# Reshaping a minibinder for an Asgard peroxiredoxin

The target is a thioredoxin-dependent peroxiredoxin from the Asgard group.

Target sequence: MLKIGHKAPDFTTTTESGETVKLSSFKGKKIFLYFYPKDNTSGCQAEACSIRDSYNVFEKSDIPVFGVSGGTEKSHNSFKEKNNLPFPLLMDEEFKIAKLYNVYQKKSMYGKEYMGIERTTFLIDEKGIIEGIFGGSEGIEKVKTKEHADQVIKFWDLKL

Starting binder: NPGKDPKIAKRFRKRARKELKKALKEGKKRLNKRKISEERKRKLRREMNRARALIYSEMVDEFRKGRNLMDALLKELRKQLAEIVKQ

Predicted complex (target, then binder):
């Protein structure tokens, strides 16, 4: 299990717009990296919109924000456009990144089991070390979707 | 090993989160009453947040190994928070 104090696993992927992102290229900055189950669902909208509504705080603190899910480029673009999301959504083909972060897990819905992303946030320090986790077994709190940006702002005690 | 039972482990994590949040809140309340700059308070609250996070990680890891250290690690967190308040 990926834990607080562990080095954040590096990865390279593309955004919904085709731009390349390599996580380790952001060393020197805190990174707000969050995994969400699926584009265009109510919980994922609430979570993303919470972040959108406080995005100026993360921007002023020079904190990159990345959302990760296994959706298609088309799905990610739709989700970003419908909700006016100001941060990139990362492509996670075959859940490679979610598996690397140990957040691709067995889930149950209406009595059916399936594999999917557990809603989890990793707060990564300037040295690439995980210093905070929300959600999952390792999270210090559950992700409160509507309040998630506030949870992160409070954890880092960011100046509003 | 009760730490391997998903139902018992989930109940343990829920209680751990609740108790650690309560301890953190008490420590922050004491810190906020100090006559120091807001910049200094913000730095110390960040230290408190990191202390809770590390204690939680140890608590969960030890429970997974079959050891329930909740009371001992809650005491340790309160000690660390008190030390931070006095900085």
């Amino acid at each position: 299990m990926l834990k607080i104090g562990h080095k954040a696993p590096d990865f390279t992927t593309t955004t919904e717009s085709g731009e390349t992102v390599k996580l380790s290229s952001f060393k020197g900055k805190k990174i707000f990296l969050y995994f969400y189950p699926k584009d265009n669902t109510s919980g994922c909208q609430a979570e993303a919109c919470s972040i959108r509504d406080s995005y100026n705080v993360f921007e002023k603190s020079d904190i990159p924000v990345f959302g990760v899910s296994g959706g298609t480029e088309k799905s990610h673009n739709s989700f970003k456009e419908k909700n006016n999301l100001p941060f990139p959504l990362l492509m996670d083909e075959e859940f490679k990144i979610a598996k690397l972060y140990n957040v691709y897990q067995k889930k149950s819905m209406y009595g059916k089991e399936y594999m999917g992303i557990e809603r989890t946030t990793f707060l990564i320090d300037e040295k690439g070390i995980i210093e905070g986790i929300f959600g999952g077994s390792e999270g210090i709190e559950k992700v409160k979707t509507k309040e998630h940006a506030d949870q992160v702002i409070k954890f880092w005690d960011l100046k509003l | 090993n009760p730490g391997k039972d998903p139902k018992i482990a989930k109940r343990f994590r829920k209680r751990a989160r609740k108790e650690l949040k309560k301890a953190l809140k008490e420590g922050k309340k004491r810190l906020n009453k100090r006559k120091i700059s807001e910049e200094r308070k913000r730095k110390l609250r960040r230290e408190m947040n990191r202390a809770r996070a590390l204690i939680y990680s140890e608590m969960v890891d030890e429970f997974r190994k079959g050891r329930n250290l909740m009371d001992a690690l809650l005491k340790e967190l309160r000690k660390q928070l008190a030390e931070i308040v006095k900085q």

Nothing here is measured: every structure and every effect on binding is a prediction.

## Step 1: K21H and R42Y

What happens to binding when the binder takes K21H and R42Y? It likely goes down.

On helix 1, H21 sheds the like-charge pairing of K21 with target K144 but finds no lasting partner. On helix 2, Y42 rests against target D157, as the arginine did. The cost may lie nearby: binder R46 leaves target W156, L54 leaves target I4, and N49 loses its hydrogen bond to target K154. The starting design remains the parent, the best design so far.

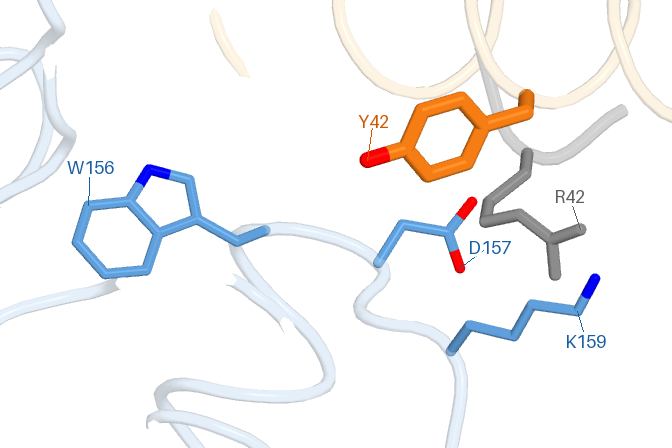
R42Y near target W156, D157 and K159, with the old side chain gray, the new one orange and target residues blue. The close-ups each come from a single predicted structure, whose polar contacts are dashed; only those that persist from model to model count as bonds in the text.

## Step 2: N49R and D61N

Do N49R and D61N help, hurt or make no difference? They hurt predicted binding badly.

In the parent's helix 2, N49 hydrogen-bonds to the backbone of target K154 and F155, and D61 forms a salt bridge with target K3. The variant cannot be placed reliably on the target. Arginine may be too long for those backbone bonds, and N61 lacks the charge for the bridge, so either could be responsible. Both are dropped.

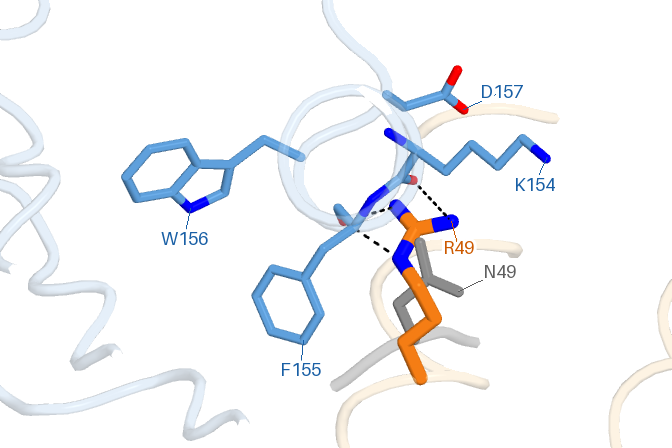
N49R beside target K154, F155, W156 and D157.

## Step 3: R17H

Is R17H an improvement over the parent? No, it is predicted to be a long way backward.

From helix 1, R17 hydrogen-bonds to the backbone of target G136 and G139 and lies against target I140. With histidine, no convincing complex emerges, probably because the short ring lacks arginine's reach into this loop. R17 stays.

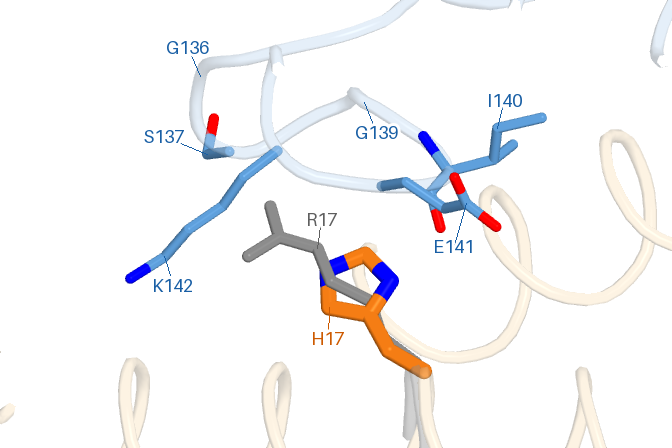
R17H at the target loop around G136, G139 and I140.

## Step 4: N49W and Y56T

How does binding respond to N49W with Y56T? It likely falls sharply.

Binder N49 holds the target backbone at K154 and F155. Further along helix 2, Y56 bonds to the backbone of target S137 and G139 and covers E138 through I140. The variant's position is uncertain. Tryptophan may crowd one site and threonine underfill the other, though their effects cannot be separated. Neither is kept.

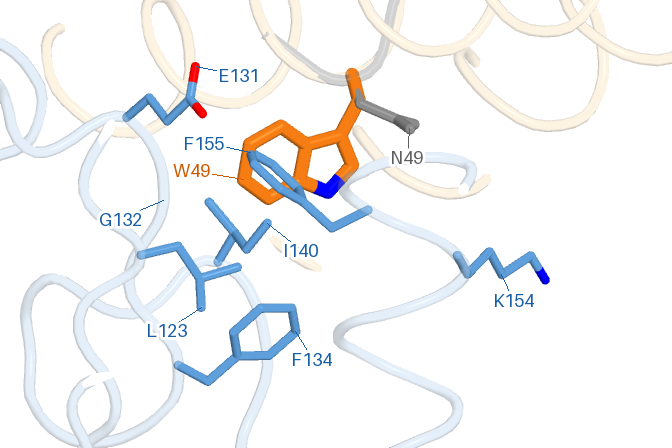
N49W, with the variant laid onto the parent's pose, near target F134, I140, K154 and F155.

## Step 5: R42E and R52Q

Are R42E and R52Q helpful, harmful or neutral? Very harmful, by prediction.

On the parent's helix 2, R42 touches target D157, while R52 lies on target I140 and pairs with E141. The variant has no dependable pose. A plausible cause is that E42 brings a negative charge up to an aspartate, though Q52 may contribute. The parent is unchanged.

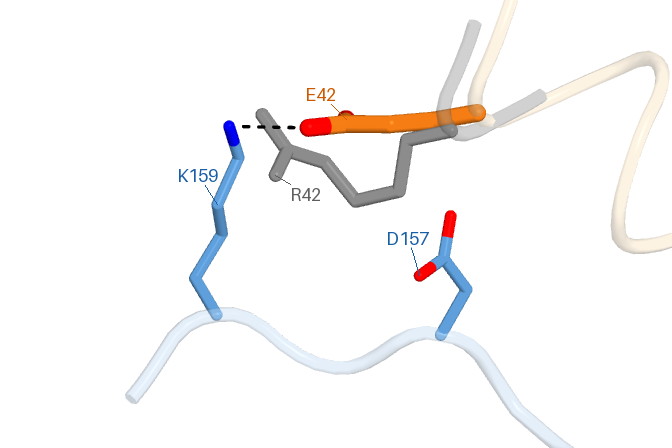
R42E near target D157 and K159.

## Step 6: R52A and K79R

Does R52A with K79R improve on the parent? Yes, the predicted improvement is large.

A52 gives up the salt bridge to target E141 and only grazes I140. However, binder L20 now meets I140, and binder R50 settles against target E131. Position 79, on helix 3, makes no lasting target contact with either side chain. The helices may seat more snugly, but neither substitution can take sole credit. This variant becomes the parent.

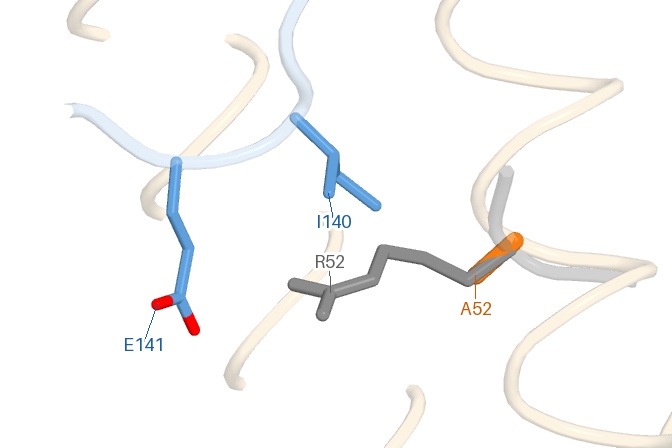
R52A beside target I140 and E141.

## Step 7: K28M and A53K

What do K28M and A53K do to binding? It likely drops steeply.

K28, on helix 1, only brushes target K154, whereas A53, on helix 2, sits against the hydrophobic target I4. The variant finds no trustworthy placement. A long, charged lysine in a methyl group's space is the likelier culprit, although it is not tested alone. Both are discarded.

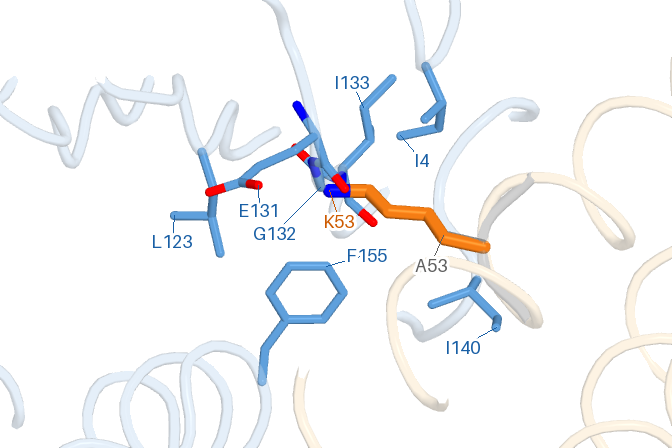
A53K, with the variant laid onto the parent's pose, among target I4, I133, I140 and F155.

## Step 8: L77F

Does L77F help, hurt or leave things alone? It is predicted to be neutral.

Neither leucine nor phenylalanine at this helix 3 position holds a contact with the target. Elsewhere, salt bridges from binder R42 to target D157 and from binder R50 to target E131 disappear without an evident cost. The parent keeps L77.

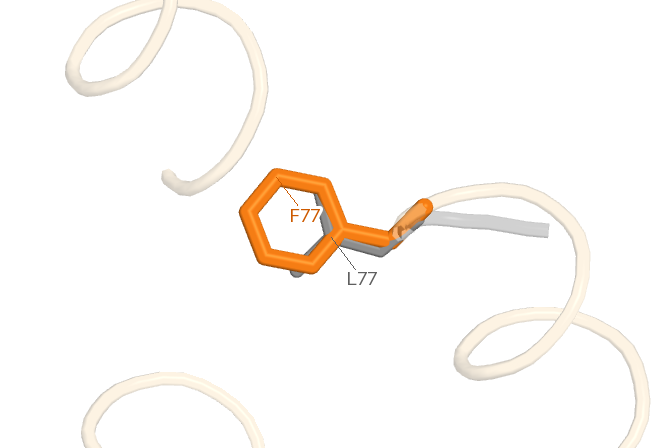
L77F, with no target residue close enough to draw.

## Step 9: Y56R

Is Y56R better than the parent? No, it is a major predicted setback.

Binder Y56 both covers the target's S137 to I140 loop and hydrogen-bonds to its backbone. With arginine, the complex can no longer be modelled with confidence. Arginine also donates hydrogen bonds, so the shape of the aromatic ring probably matters too. Y56 is retained.

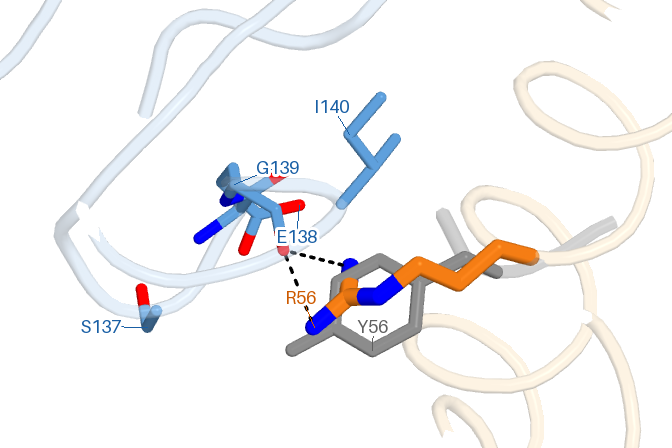
Y56R against target S137, E138, G139 and I140.

## Step 10: L54R

Which way does binding move with L54R? It likely goes up.

On helix 2, L54 leans on target I4, which R54 hardly reaches. In exchange, binder S57 takes up contact with I4, and binder A53 meets target F155. The gain seems to come from these neighbors fitting better, since the arginine forms no salt bridge with the target. L54R joins the parent.

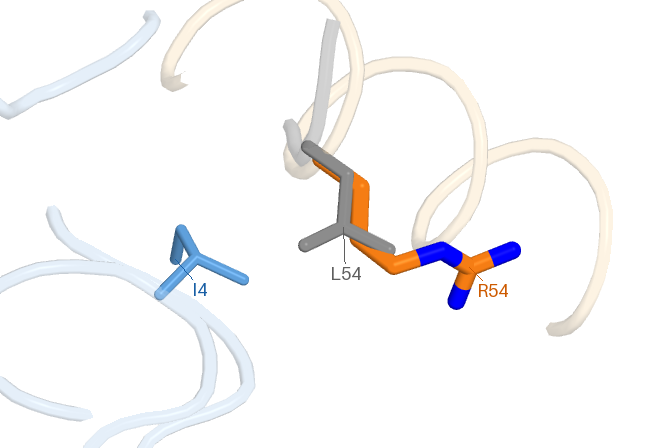
L54R next to target I4.

## Step 11: A52M and L69K

Are A52M and L69K a help, a hindrance or neither? They are expected to help.

Binder M52 lays a flexible, hydrophobic chain on target I140, which alanine only skimmed. Binder K21 gains a salt bridge to target E141, while L20 and S57 lose their contacts with target I140 and I4. Position 69, in a binder loop, has no steady partner before or after. That makes methionine the likelier contributor, without proving it. Both are carried forward.

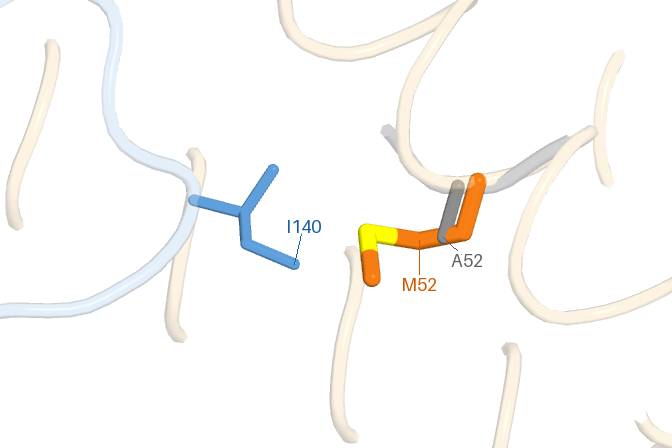
A52M next to target I140.

## Step 12: M52R

Does M52R beat the parent? No, it is predicted to be on par.

The restored arginine covers target I140 as methionine does and pairs with target E141, while binder K21 loses its own bridge to E141. This looks like an even trade, and it suggests that arginine at 52 is not inherently a liability, despite step 6. M52 stays.

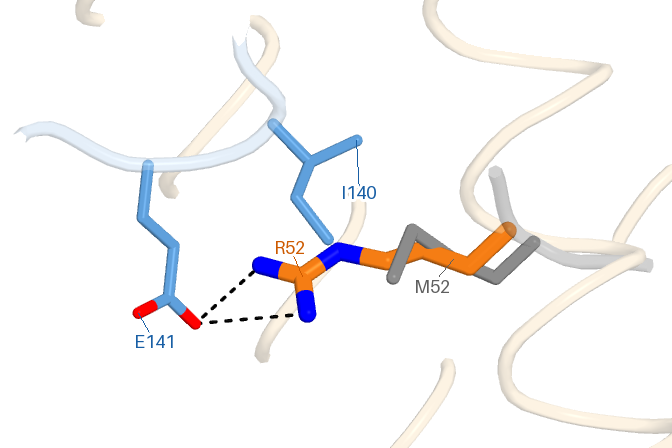
M52R beside target I140 and E141.

## Step 13: R45K and R50L

What becomes of binding with R45K and R50L? It likely declines a great deal.

On helix 2, R45 lies along target D157 and forms a salt bridge with it. K45 keeps the charge but scarcely makes contact, and binder R46 leaves D157 too. L50 still touches target E131, adds F155 and removes a like charge near target K30. Those changes look benign, so suspicion falls on the loosened hold on D157. Neither substitution is adopted.

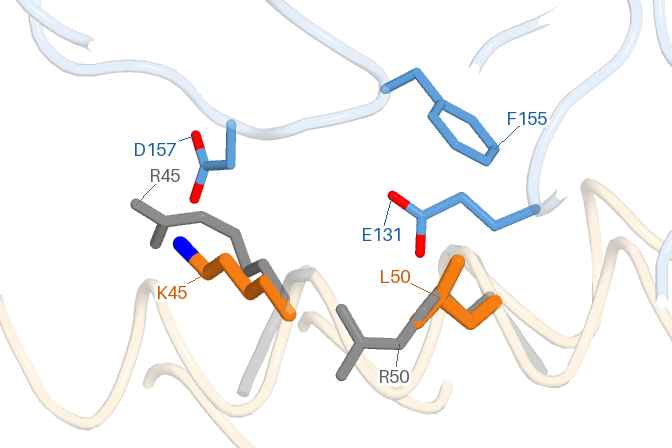
R50L and R45K with target E131, F155 and D157.

## Step 14: R42H and A53L

Do R42H and A53L help, hurt or change nothing? They hurt severely in the prediction.

In the parent, R42 bridges to target D157 and touches K159, and A53 nestles against target I4 and F155. The variant has no reliable binding mode. Leucine is hydrophobic yet fares poorly, as lysine did, hinting that size is the limit at 53. Losing the charge at 42 could also matter. The parent stands.

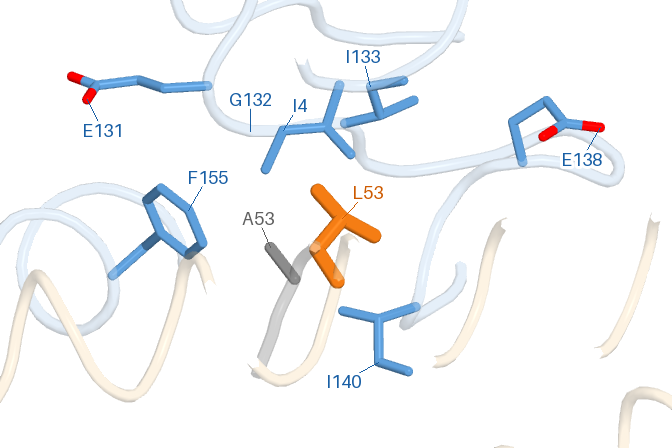
A53L among target I4, I133, I140 and F155.

## Step 15: D61E

Is D61E an advance on the parent? No, predicted binding is about the same.

Either acid at this helix 2 position forms the salt bridge with target K3, whose flexibility probably absorbs the extra length. D61 is kept.

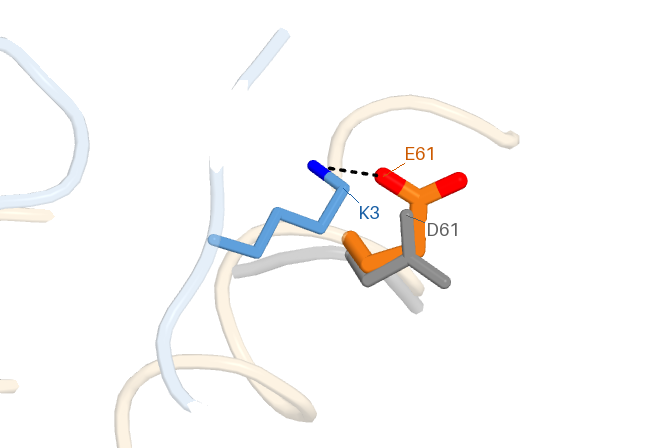
D61E beside target K3.

## Step 16: R45Q and R54K

Where does binding go with R45Q and R54K? Likely far down.

Binder Q45, being neutral, loses the salt bridge to target D157 and most of the contact. Binder position 54 only grazes target I4 with either side chain. Together with step 13, this points to a need for arginine at 45, though neither step isolates it. Both are set aside.

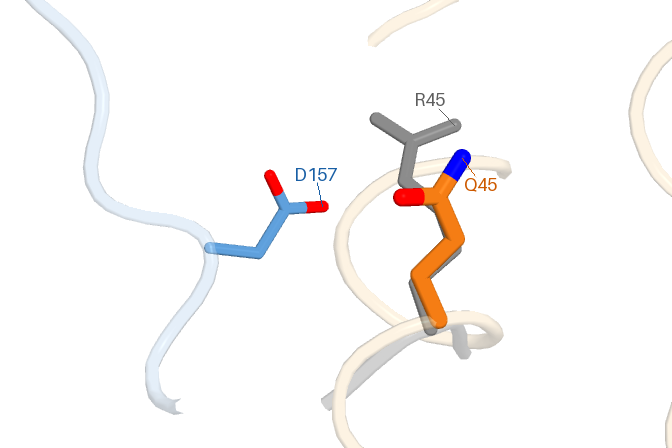
R45Q next to target D157.

## Step 17: R17Y and R50T

Are R17Y and R50T a gain, a loss or a draw? A predicted loss.

Binder Y17 rests on target I140 and E141 but lacks arginine's backbone bonds to G136 and G139, and binder T50 hardly reaches target E131. Binder R13 and M52 also lose touch with target S137 and I140. A new hydrogen bond from binder R64 to the S137 backbone apparently cannot compensate. The parent is retained.

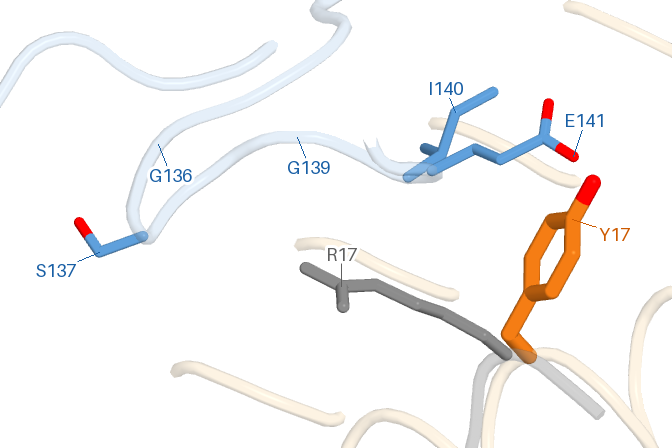
R17Y near target G136, G139, I140 and E141.

## The resulting design

The best design comes from step 11. It carries R52M, L54R, L69K and K79R, has a confidently modelled interface and is predicted to bind far better than the start.

Final binder: NPGKDPKIAKRFRKRARKELKKALKEGKKRLNKRKISEERKRKLRREMNRAMARIYSEMVDEFRKGRNKMDALLKELRRQLAEIVKQ

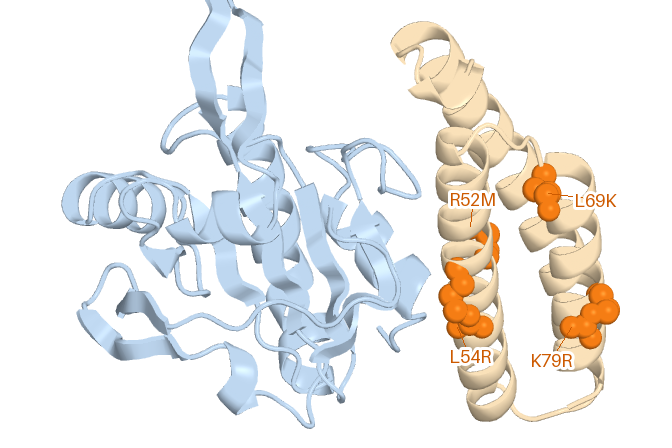
The whole final complex, with the target pale blue, the binder pale orange and side chains that differ from the start as orange spheres.

## What this target wants

The predictions favor a binder that grips exposed target backbone. The clearest needs are arginine at binder position 17 and tyrosine at 56, which hydrogen-bond to the target's G136 to I140 loop and cover I140. A single substitution at either is enough to unsettle the complex. Binder N49 holds the backbone of target K154 and F155 in a similar way, although it is only changed in pairs.

Between these anchors, the predictions favor a small alanine at binder 53, facing target I4 and F155. Position 52 is more forgiving, with methionine and arginine serving equally against target I140. At 54, arginine is preferred to leucine, apparently through the fit of its neighbors.

Around the edge, the favored design matches charges: binder R42 and R45 meet target D157, binder R64 meets target E138, and either acid at binder 61 meets target K3.

The changes to avoid, by prediction, are replacing R17 or Y56 and, on the less direct evidence of paired substitutions, adding bulk at 49 or 53 or giving up the arginines at 42, 45 and 50.